The target is the bacterial SON protein.

Target sequence: MLYTQAKAYLVGKLKEAGLKTKPYTTMKSLSRSMESHVGAVLPGTEMIARNGSKTIYQDQEGAQHKRRKLFDRNVTFQVVLGEYTDDKVEAMLEKFLAALDQGIEVDGNFVPLAAESVEWSTEEDHPLKAEVAVTVNITFRGGVYRDIGLHRARDYRLEDIGKNNGKEPANGN

Starting minibinder: MMTAEEYYKESEELARKYKAGELTLSQVADVFVLNWEEINASGDFKLLTTHIYLMFKAHEIFRQ

Here is the predicted structure of the unmutated complex.
Amino acid sequence: MLYTQAKAYLVGKLKEAGLKTKPYTTMKSLSRSMESHVGAVLPGTEMIARNGSKTIYQDQEGAQHKRRKLFDRNVTFQVVLGEYTDDKVEAMLEKFLAALDQGIEVDGNFVPLAAESVEWSTEEDHPLKAEVAVTVNITFRGGVYRDIGLHRARDYRLEDIGKNNGKEPANGN
Amino acid sequence: MMTAEEYYKESEELARKYKAGELTLSQVADVFVLNWEEINASGDFKLLTTHIYLMFKAHEIFRQ
């Protein structure tokens, strides 16, 4: 479950970055907070596109898996960091970014993540000096898959090896 | 969609109404949610960040 696992992952990374309060995950709850030290993981947009690609994997034990990626599914989050001063928000931002892995594993698939942009609220955006907000736009580049070739080794034997059109293992076949 | 200056003026008016007892915190939050949804759908990430900042500023006024 890409969205749910990605959200939970980012919440955990905020805690690793030194967020002392429970991160908010809805705009309503964030809007009702009155904290100066605050973090949130808000839903962004999703991009879904038809994908015709086939992917064939052979694991280390030689077990062969066939999987069709039916859709690209890019899930975006807005990560909000709020602090009283520039220095405090930057320190938390740097720790958060440093804690990010290159991706997460979701349902047997490696899903890359990228911090696409970081935006700062600045004095130029508002005439009064106040608390500092930083937002990070993060995209998880996942997919929607369907397993094919259901009885992996058995199906290959029954079909005579080499006749499995487009469902062949990527390696060793 | 409103400009950053228009959102600023709206945020100050919401804070005034909250302090005057004309709006509840939940009603103020509903306005911020609606504005955030519109800006998020537009993809204007800079304006989105500004809107979050304006919400924090309104909260500061609430605490006074």
């Amino acid at each position: 479950m890409l969205y749910t696992q990605a959200k939970a992952y980012l919440v955990g990374k905020l805690k690793e970055a030194g967020l002392k309060t429970k991160p908010y995950t809805t705009m309503k709850s964030l809007s009702r907070s009155m904290e100066s030290h605050v973090g949130a993981v808000l839903p962004g947009t999703e991009m879904i596109a038809r994908n015709g690609s086939k992917t064939i994997y052979q694991d280390q034990e030689g077990a062969q898996h066939k999987r069709r990626k039916l859709f690209d599914r890019n899930v975006t989050f807005q990560v909000v960091l709020g602090e009283y001063t520039d220095d405090k928000v930057e320190a938390m931002l740097e720790k958060f970014l440093a804690a990010l892995d290159q991706g997460i594993e979701v349902d047997g698939n490696f899903v890359p993540l990228a911090a696409e942009s970081v935006e700062w609220s600045t004095e130029e955006d508002h005439p009064l000096k106040a608390e500092v907000a930083v937002t990070v736009n993060i995209t998880f580049r996942g997919g929607v898959y369907r397993d094919i070739g259901l009885h992996r080794a058995r199906d290959y034997r029954l079909e005579d090896i080499g006749k499995n059109n487009g469902k062949e293992p990527a390696n060793g076949n | 969609m409103m400009t950053a200056e228009e959102y600023y003026k709206e945020s100050e008016e919401l804070a005034r109404k909250y302090k005057a007892g004309e709006l509840t915190l939940s009603q103020v939050a509903d306005v911020f949610v609606l504005n955030w949804e519109e800006i998020n759908a537009s993809g204007d990430f800079k304006l989105l960040t500004t809107h979050i900042y304006l919400m924090f500023k309104a909260h500061e006024i609430f605490r006074q």

All structures and outcomes here come from computation, not measurement.

## Trial 1: Ser26→Asp

Problem: Is the binder mutation Ser26→Asp predicted to improve on the starting design?

Solution: Yes, and it carries forward. On binder helix 2, serine's hydrogen bond to target Lys28 gives way to a salt bridge with target Arg32. A short, negatively charged side chain plausibly suits this positive patch.

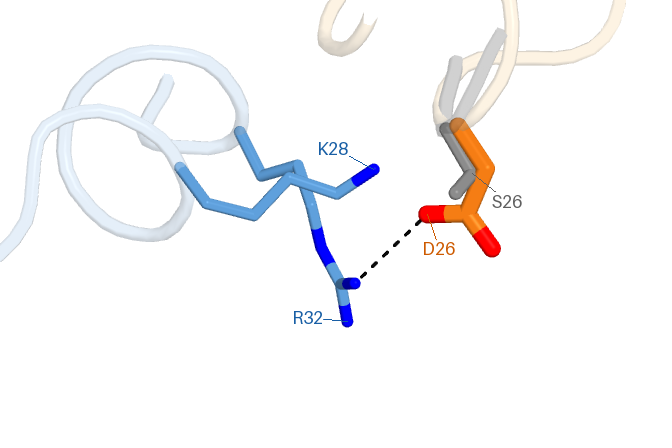
Ser26→Asp beside target Lys28 and Arg32, with the old side chain gray, the new one orange and target residues blue. Each close-up shows one of several predicted models, with close polar atoms joined by dashes; the text follows the consensus of the predictions, so the two can differ.

## Trial 2: Thr49→Arg

Problem: What's the verdict on Thr49→Arg?

Solution: Unfavorable, with much weaker predicted binding. Threonine, on binder helix 3, hydrogen-bonds to target Thr135. Arginine instead forms a salt bridge with target Glu119, while binder Phe45 loses packing. Its bulk may cost more than the charge pair earns.

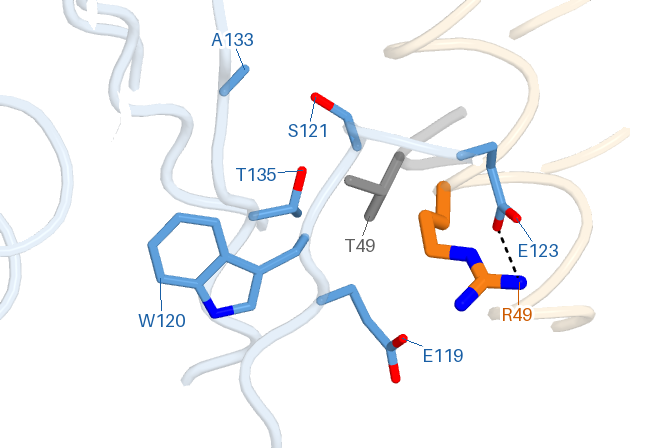
Thr49→Arg with target Glu119, Trp120 and Thr135.

## Trial 3: Ala29→Trp

Problem: Imagine changing only Ala29→Trp. How would affinity compare with the best design so far?

Solution: Predicted affinity is far lower. Alanine on helix 2 nestles against target Lys28 and Ser31. Tryptophan probably cannot fit, though the variant yields no reliable structure to inspect.

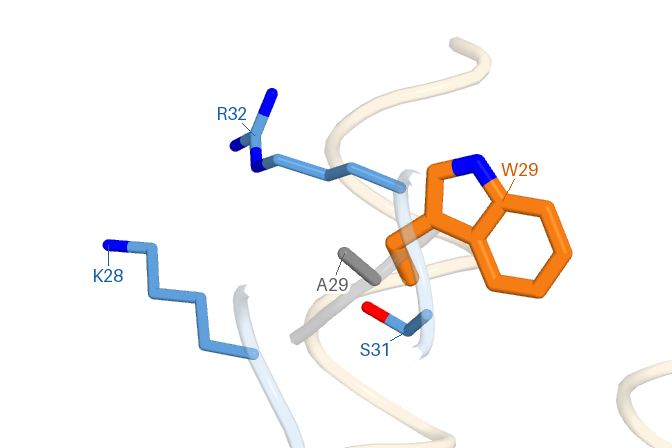
Ala29→Trp with target Lys28, Ser31 and Arg32.

## Trial 4: Lys46→Asn

Problem: Could Lys46→Asn boost binding?

Solution: Yes, predicted binding improves, and the mutation is kept. Lysine on helix 3 only grazes target Glu119, whereas asparagine hydrogen-bonds to it. Binder Phe32 also gains contact with target Ser31, and binder Glu60 bonds to target Tyr84, so the benefit may be partly indirect.

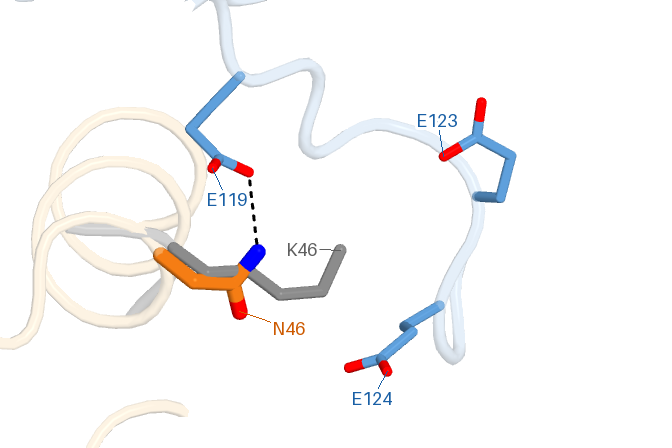
Lys46→Asn with target Glu119, Glu123 and Glu124.

## Trial 5: His59→Ser + Arg63→Tyr

Problem: Any binding penalty from His59→Ser + Arg63→Tyr?

Solution: Yes, a large predicted penalty. Both replacements, late in helix 3, still touch target Met34. However, histidine's hydrogen bond to the target's Ser31 backbone disappears, as do arginine's bond to the Met34 backbone and its salt bridge with target Glu131. Either mutation could be responsible.

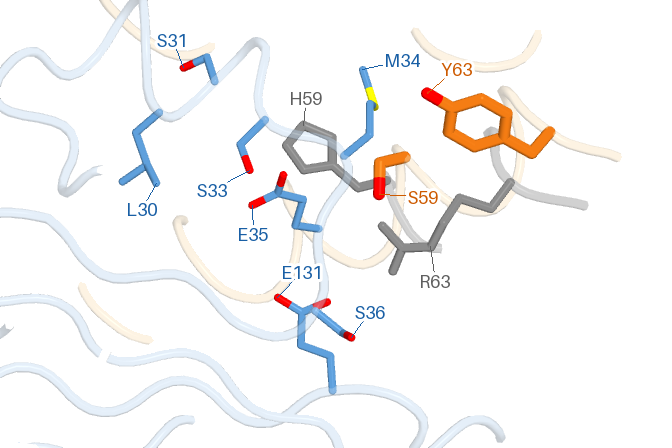
His59→Ser + Arg63→Tyr with target Ser31, Met34 and Glu131.

## Trial 6: Glu5→Lys

Problem: Is Glu5→Lys predicted to be an improvement?

Solution: No, a step backward. Neither residue on helix 1 touches the target consistently. Contacts fade elsewhere, including binder Glu60's bond to target Tyr84, but nothing local explains why.

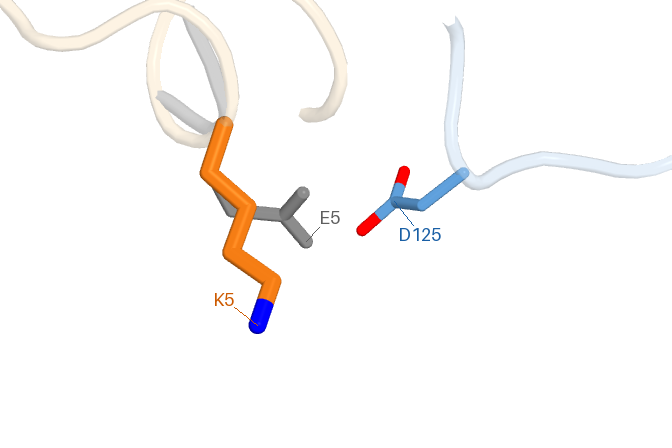
Glu5→Lys with target Asp125.

## Trial 7: Phe45→Gly

Problem: What's the verdict on Phe45→Gly?

Solution: Unfavorable, with weaker modelled binding. The helix 3 phenylalanine rests against target Glu119 and Asn137, while glycine hardly reaches Glu119. Removing the ring probably sacrifices packing and may loosen the helix.

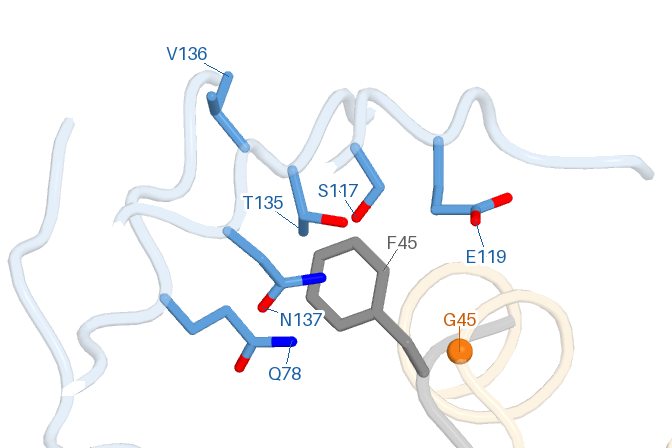
Phe45→Gly with target Gln78, Glu119 and Asn137.

## Trial 8: Phe45→Tyr + Leu48→Lys

Problem: Suppose the binder carries Phe45→Tyr + Leu48→Lys. How would affinity compare?

Solution: It is predicted to be far lower. On helix 3, phenylalanine contacts target Glu119 and Asn137, and leucine contacts target Gln78. More polar replacements may be costly to bury, but the variant cannot be placed confidently, and neither mutation is tested alone.

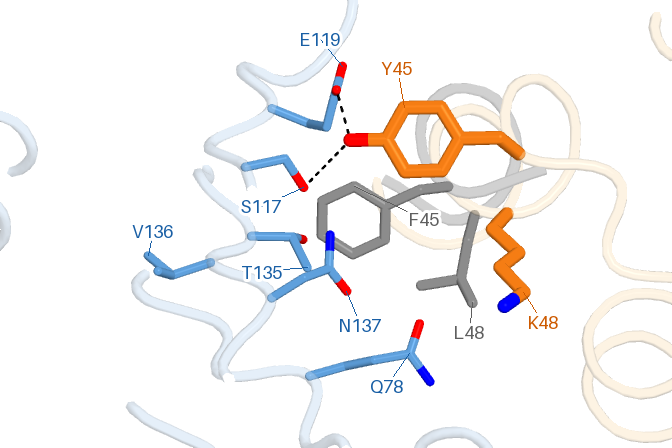
Phe45→Tyr + Leu48→Lys with target Gln78, Glu119 and Asn137.

## Trial 9: Asp26→Ile

Problem: Could Asp26→Ile strengthen binding?

Solution: No, predicted binding falls sharply. Isoleucine has no charge to sustain aspartate's salt bridge with target Arg32. That is a plausible cause, although no dependable bound structure emerges.

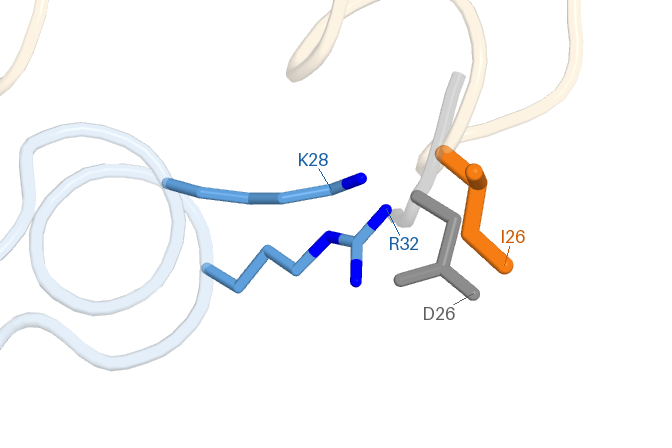
Asp26→Ile with target Lys28 and Arg32.

## Trial 10: Leu25→Asn + Phe45→Gln

Problem: Any penalty from Leu25→Asn + Phe45→Gln?

Solution: Yes, a heavy one is predicted. Leucine on helix 2 leans against target Arg32, and phenylalanine against target Glu119 and Asn137. Polar amides probably replace that packing poorly, but the new arrangement is uncertain, as is each mutation's share.

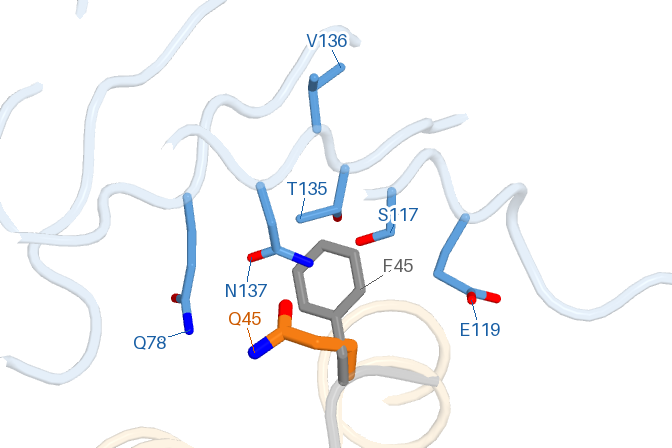
Phe45→Gln with target Gln78, Glu119 and Asn137.

## Trial 11: Thr50→Ser

Problem: Is Thr50→Ser predicted to beat the best design so far?

Solution: Yes, and it joins Asp26 and Asn46 in the binder. Neither threonine nor serine at this helix 3 position holds a steady target contact. Elsewhere, binder Phe45 gains target Ser117, binder Ile52 gains target Ala133, and binder Arg63 bonds to the target's Glu35 backbone. Dropping a methyl group may let the helix settle differently.

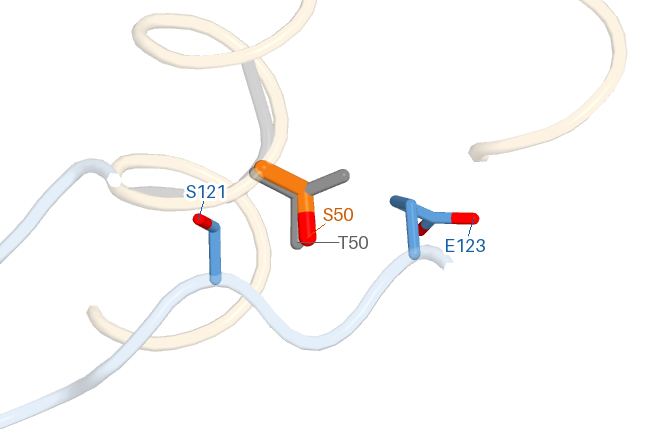
Thr50→Ser with target Ser121 and Glu123.

## Trial 12: Phe56→Tyr

Problem: What's the verdict on Phe56→Tyr?

Solution: Unfavorable, with far weaker computed binding. Phenylalanine on helix 3 sits among target Val38, Gly82, Glu131, Val132 and Ala133. Tyrosine retains only Val38, suggesting that this largely nonpolar pocket cannot accommodate the added hydroxyl.

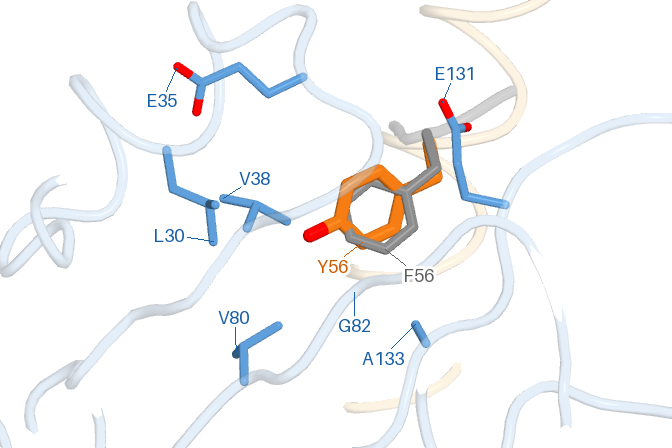
Phe56→Tyr with target Val38, Gly82, Glu131 and Ala133.

## Trial 13: Asp30→Ala

Problem: Imagine Asp30→Ala as the only change. Where would affinity stand?

Solution: Far lower, by prediction. Aspartate on helix 2 forms a salt bridge with target Lys28, which alanine cannot make. The charge pair probably matters, though the variant's position on the target is unresolved.

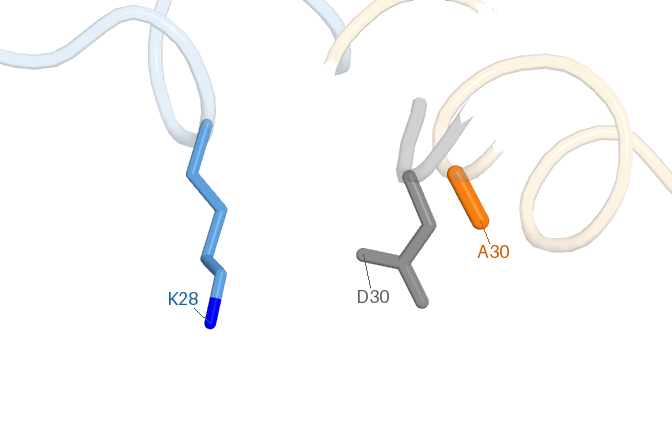
Asp30→Ala with target Lys28.

## Trial 14: Asp26→Glu

Problem: Could Asp26→Glu boost affinity?

Solution: No, expected affinity drops steeply. In this comparison, both acids form salt bridges with target Lys28 and Arg32, so charge cannot explain it. Binder Tyr8 loses target His126, and binder Thr49 loses target Ala133, hinting that the longer side chain shifts the binder.

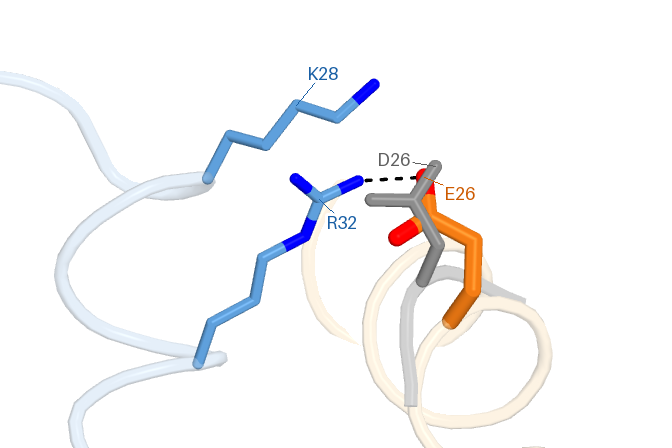
Asp26→Glu with target Lys28 and Arg32.

## Trial 15: Phe45→Lys + His59→Lys

Problem: Any binding cost from Phe45→Lys + His59→Lys?

Solution: Yes, a large predicted cost. Binder Lys45 keeps target Glu119 and Asn137 but loses the ring's contacts with target Gln78, Ser117, Thr135 and Val136. Binder Lys59 trades histidine's bond to the target's Ser31 backbone for bonds to target Leu30 and Ser33. Lost packing would echo Phe45→Gly, but the effects cannot be separated.

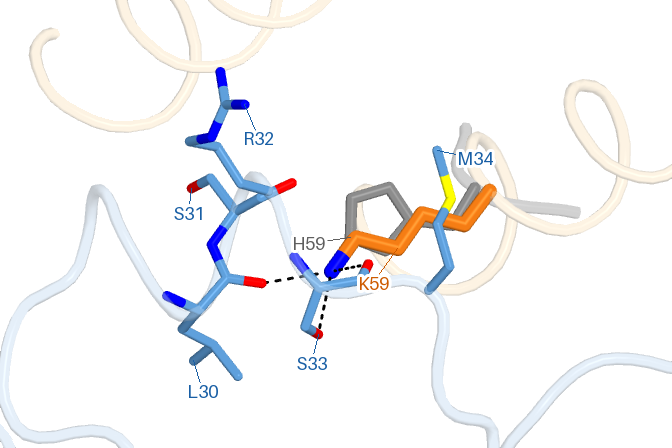
His59→Lys with target Leu30, Ser31 and Ser33.

## Trial 16: Asn46→Lys + Phe62→Met

Problem: Is Asn46→Lys + Phe62→Met predicted to be an improvement?

Solution: Yes, and both are kept. Restoring lysine gives up the hydrogen bond to target Glu119. Near the end of helix 3, methionine touches target Met34, as phenylalanine does. Its flexibility may offer a better fit, but the contacts show no clear gain, and neither mutation can take sole credit.

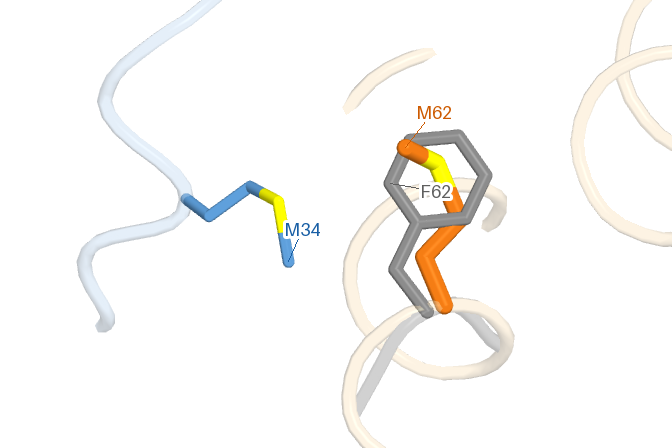
Phe62→Met with target Met34.

## What this target wants

The best design overall carries Ser26→Asp + Thr50→Ser + Phe62→Met and is predicted to bind far better than the start, with a confidently modelled interface.

Final sequence: MMTAEEYYKESEELARKYKAGELTLDQVADVFVLNWEEINASGDFKLLTSHIYLMFKAHEIMRQ

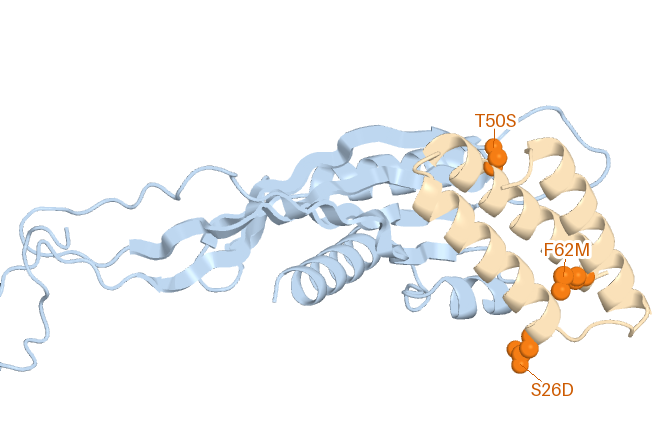
The final complex, with the target pale blue, the binder pale orange and side chains that differ from the start as orange spheres.

On binder helix 2, the predictions favor aspartates at 26 and 30 facing target Arg32 and Lys28, with a small alanine at 29. Length appears to matter alongside charge, since both glutamate and isoleucine fare badly at 26.

On binder helix 3, they favor phenylalanines at 45 and 56 and a compact threonine at 49 against the target's strands. They disfavor glycine at 45, arginine at 49 and tyrosine at 56. Paired mutations give more tentative support to hydrophobic Leu25, Leu48 and Met62 in the binder, and to its His59 and Arg63 as partners for the target backbone. Binder position 46 accommodates asparagine or lysine.

Away from steady contacts, the predictions prefer binder Ser50 and Glu5. At the interface, they argue against adding bulk at snug positions or trading established packing for a new salt bridge or hydrogen bond.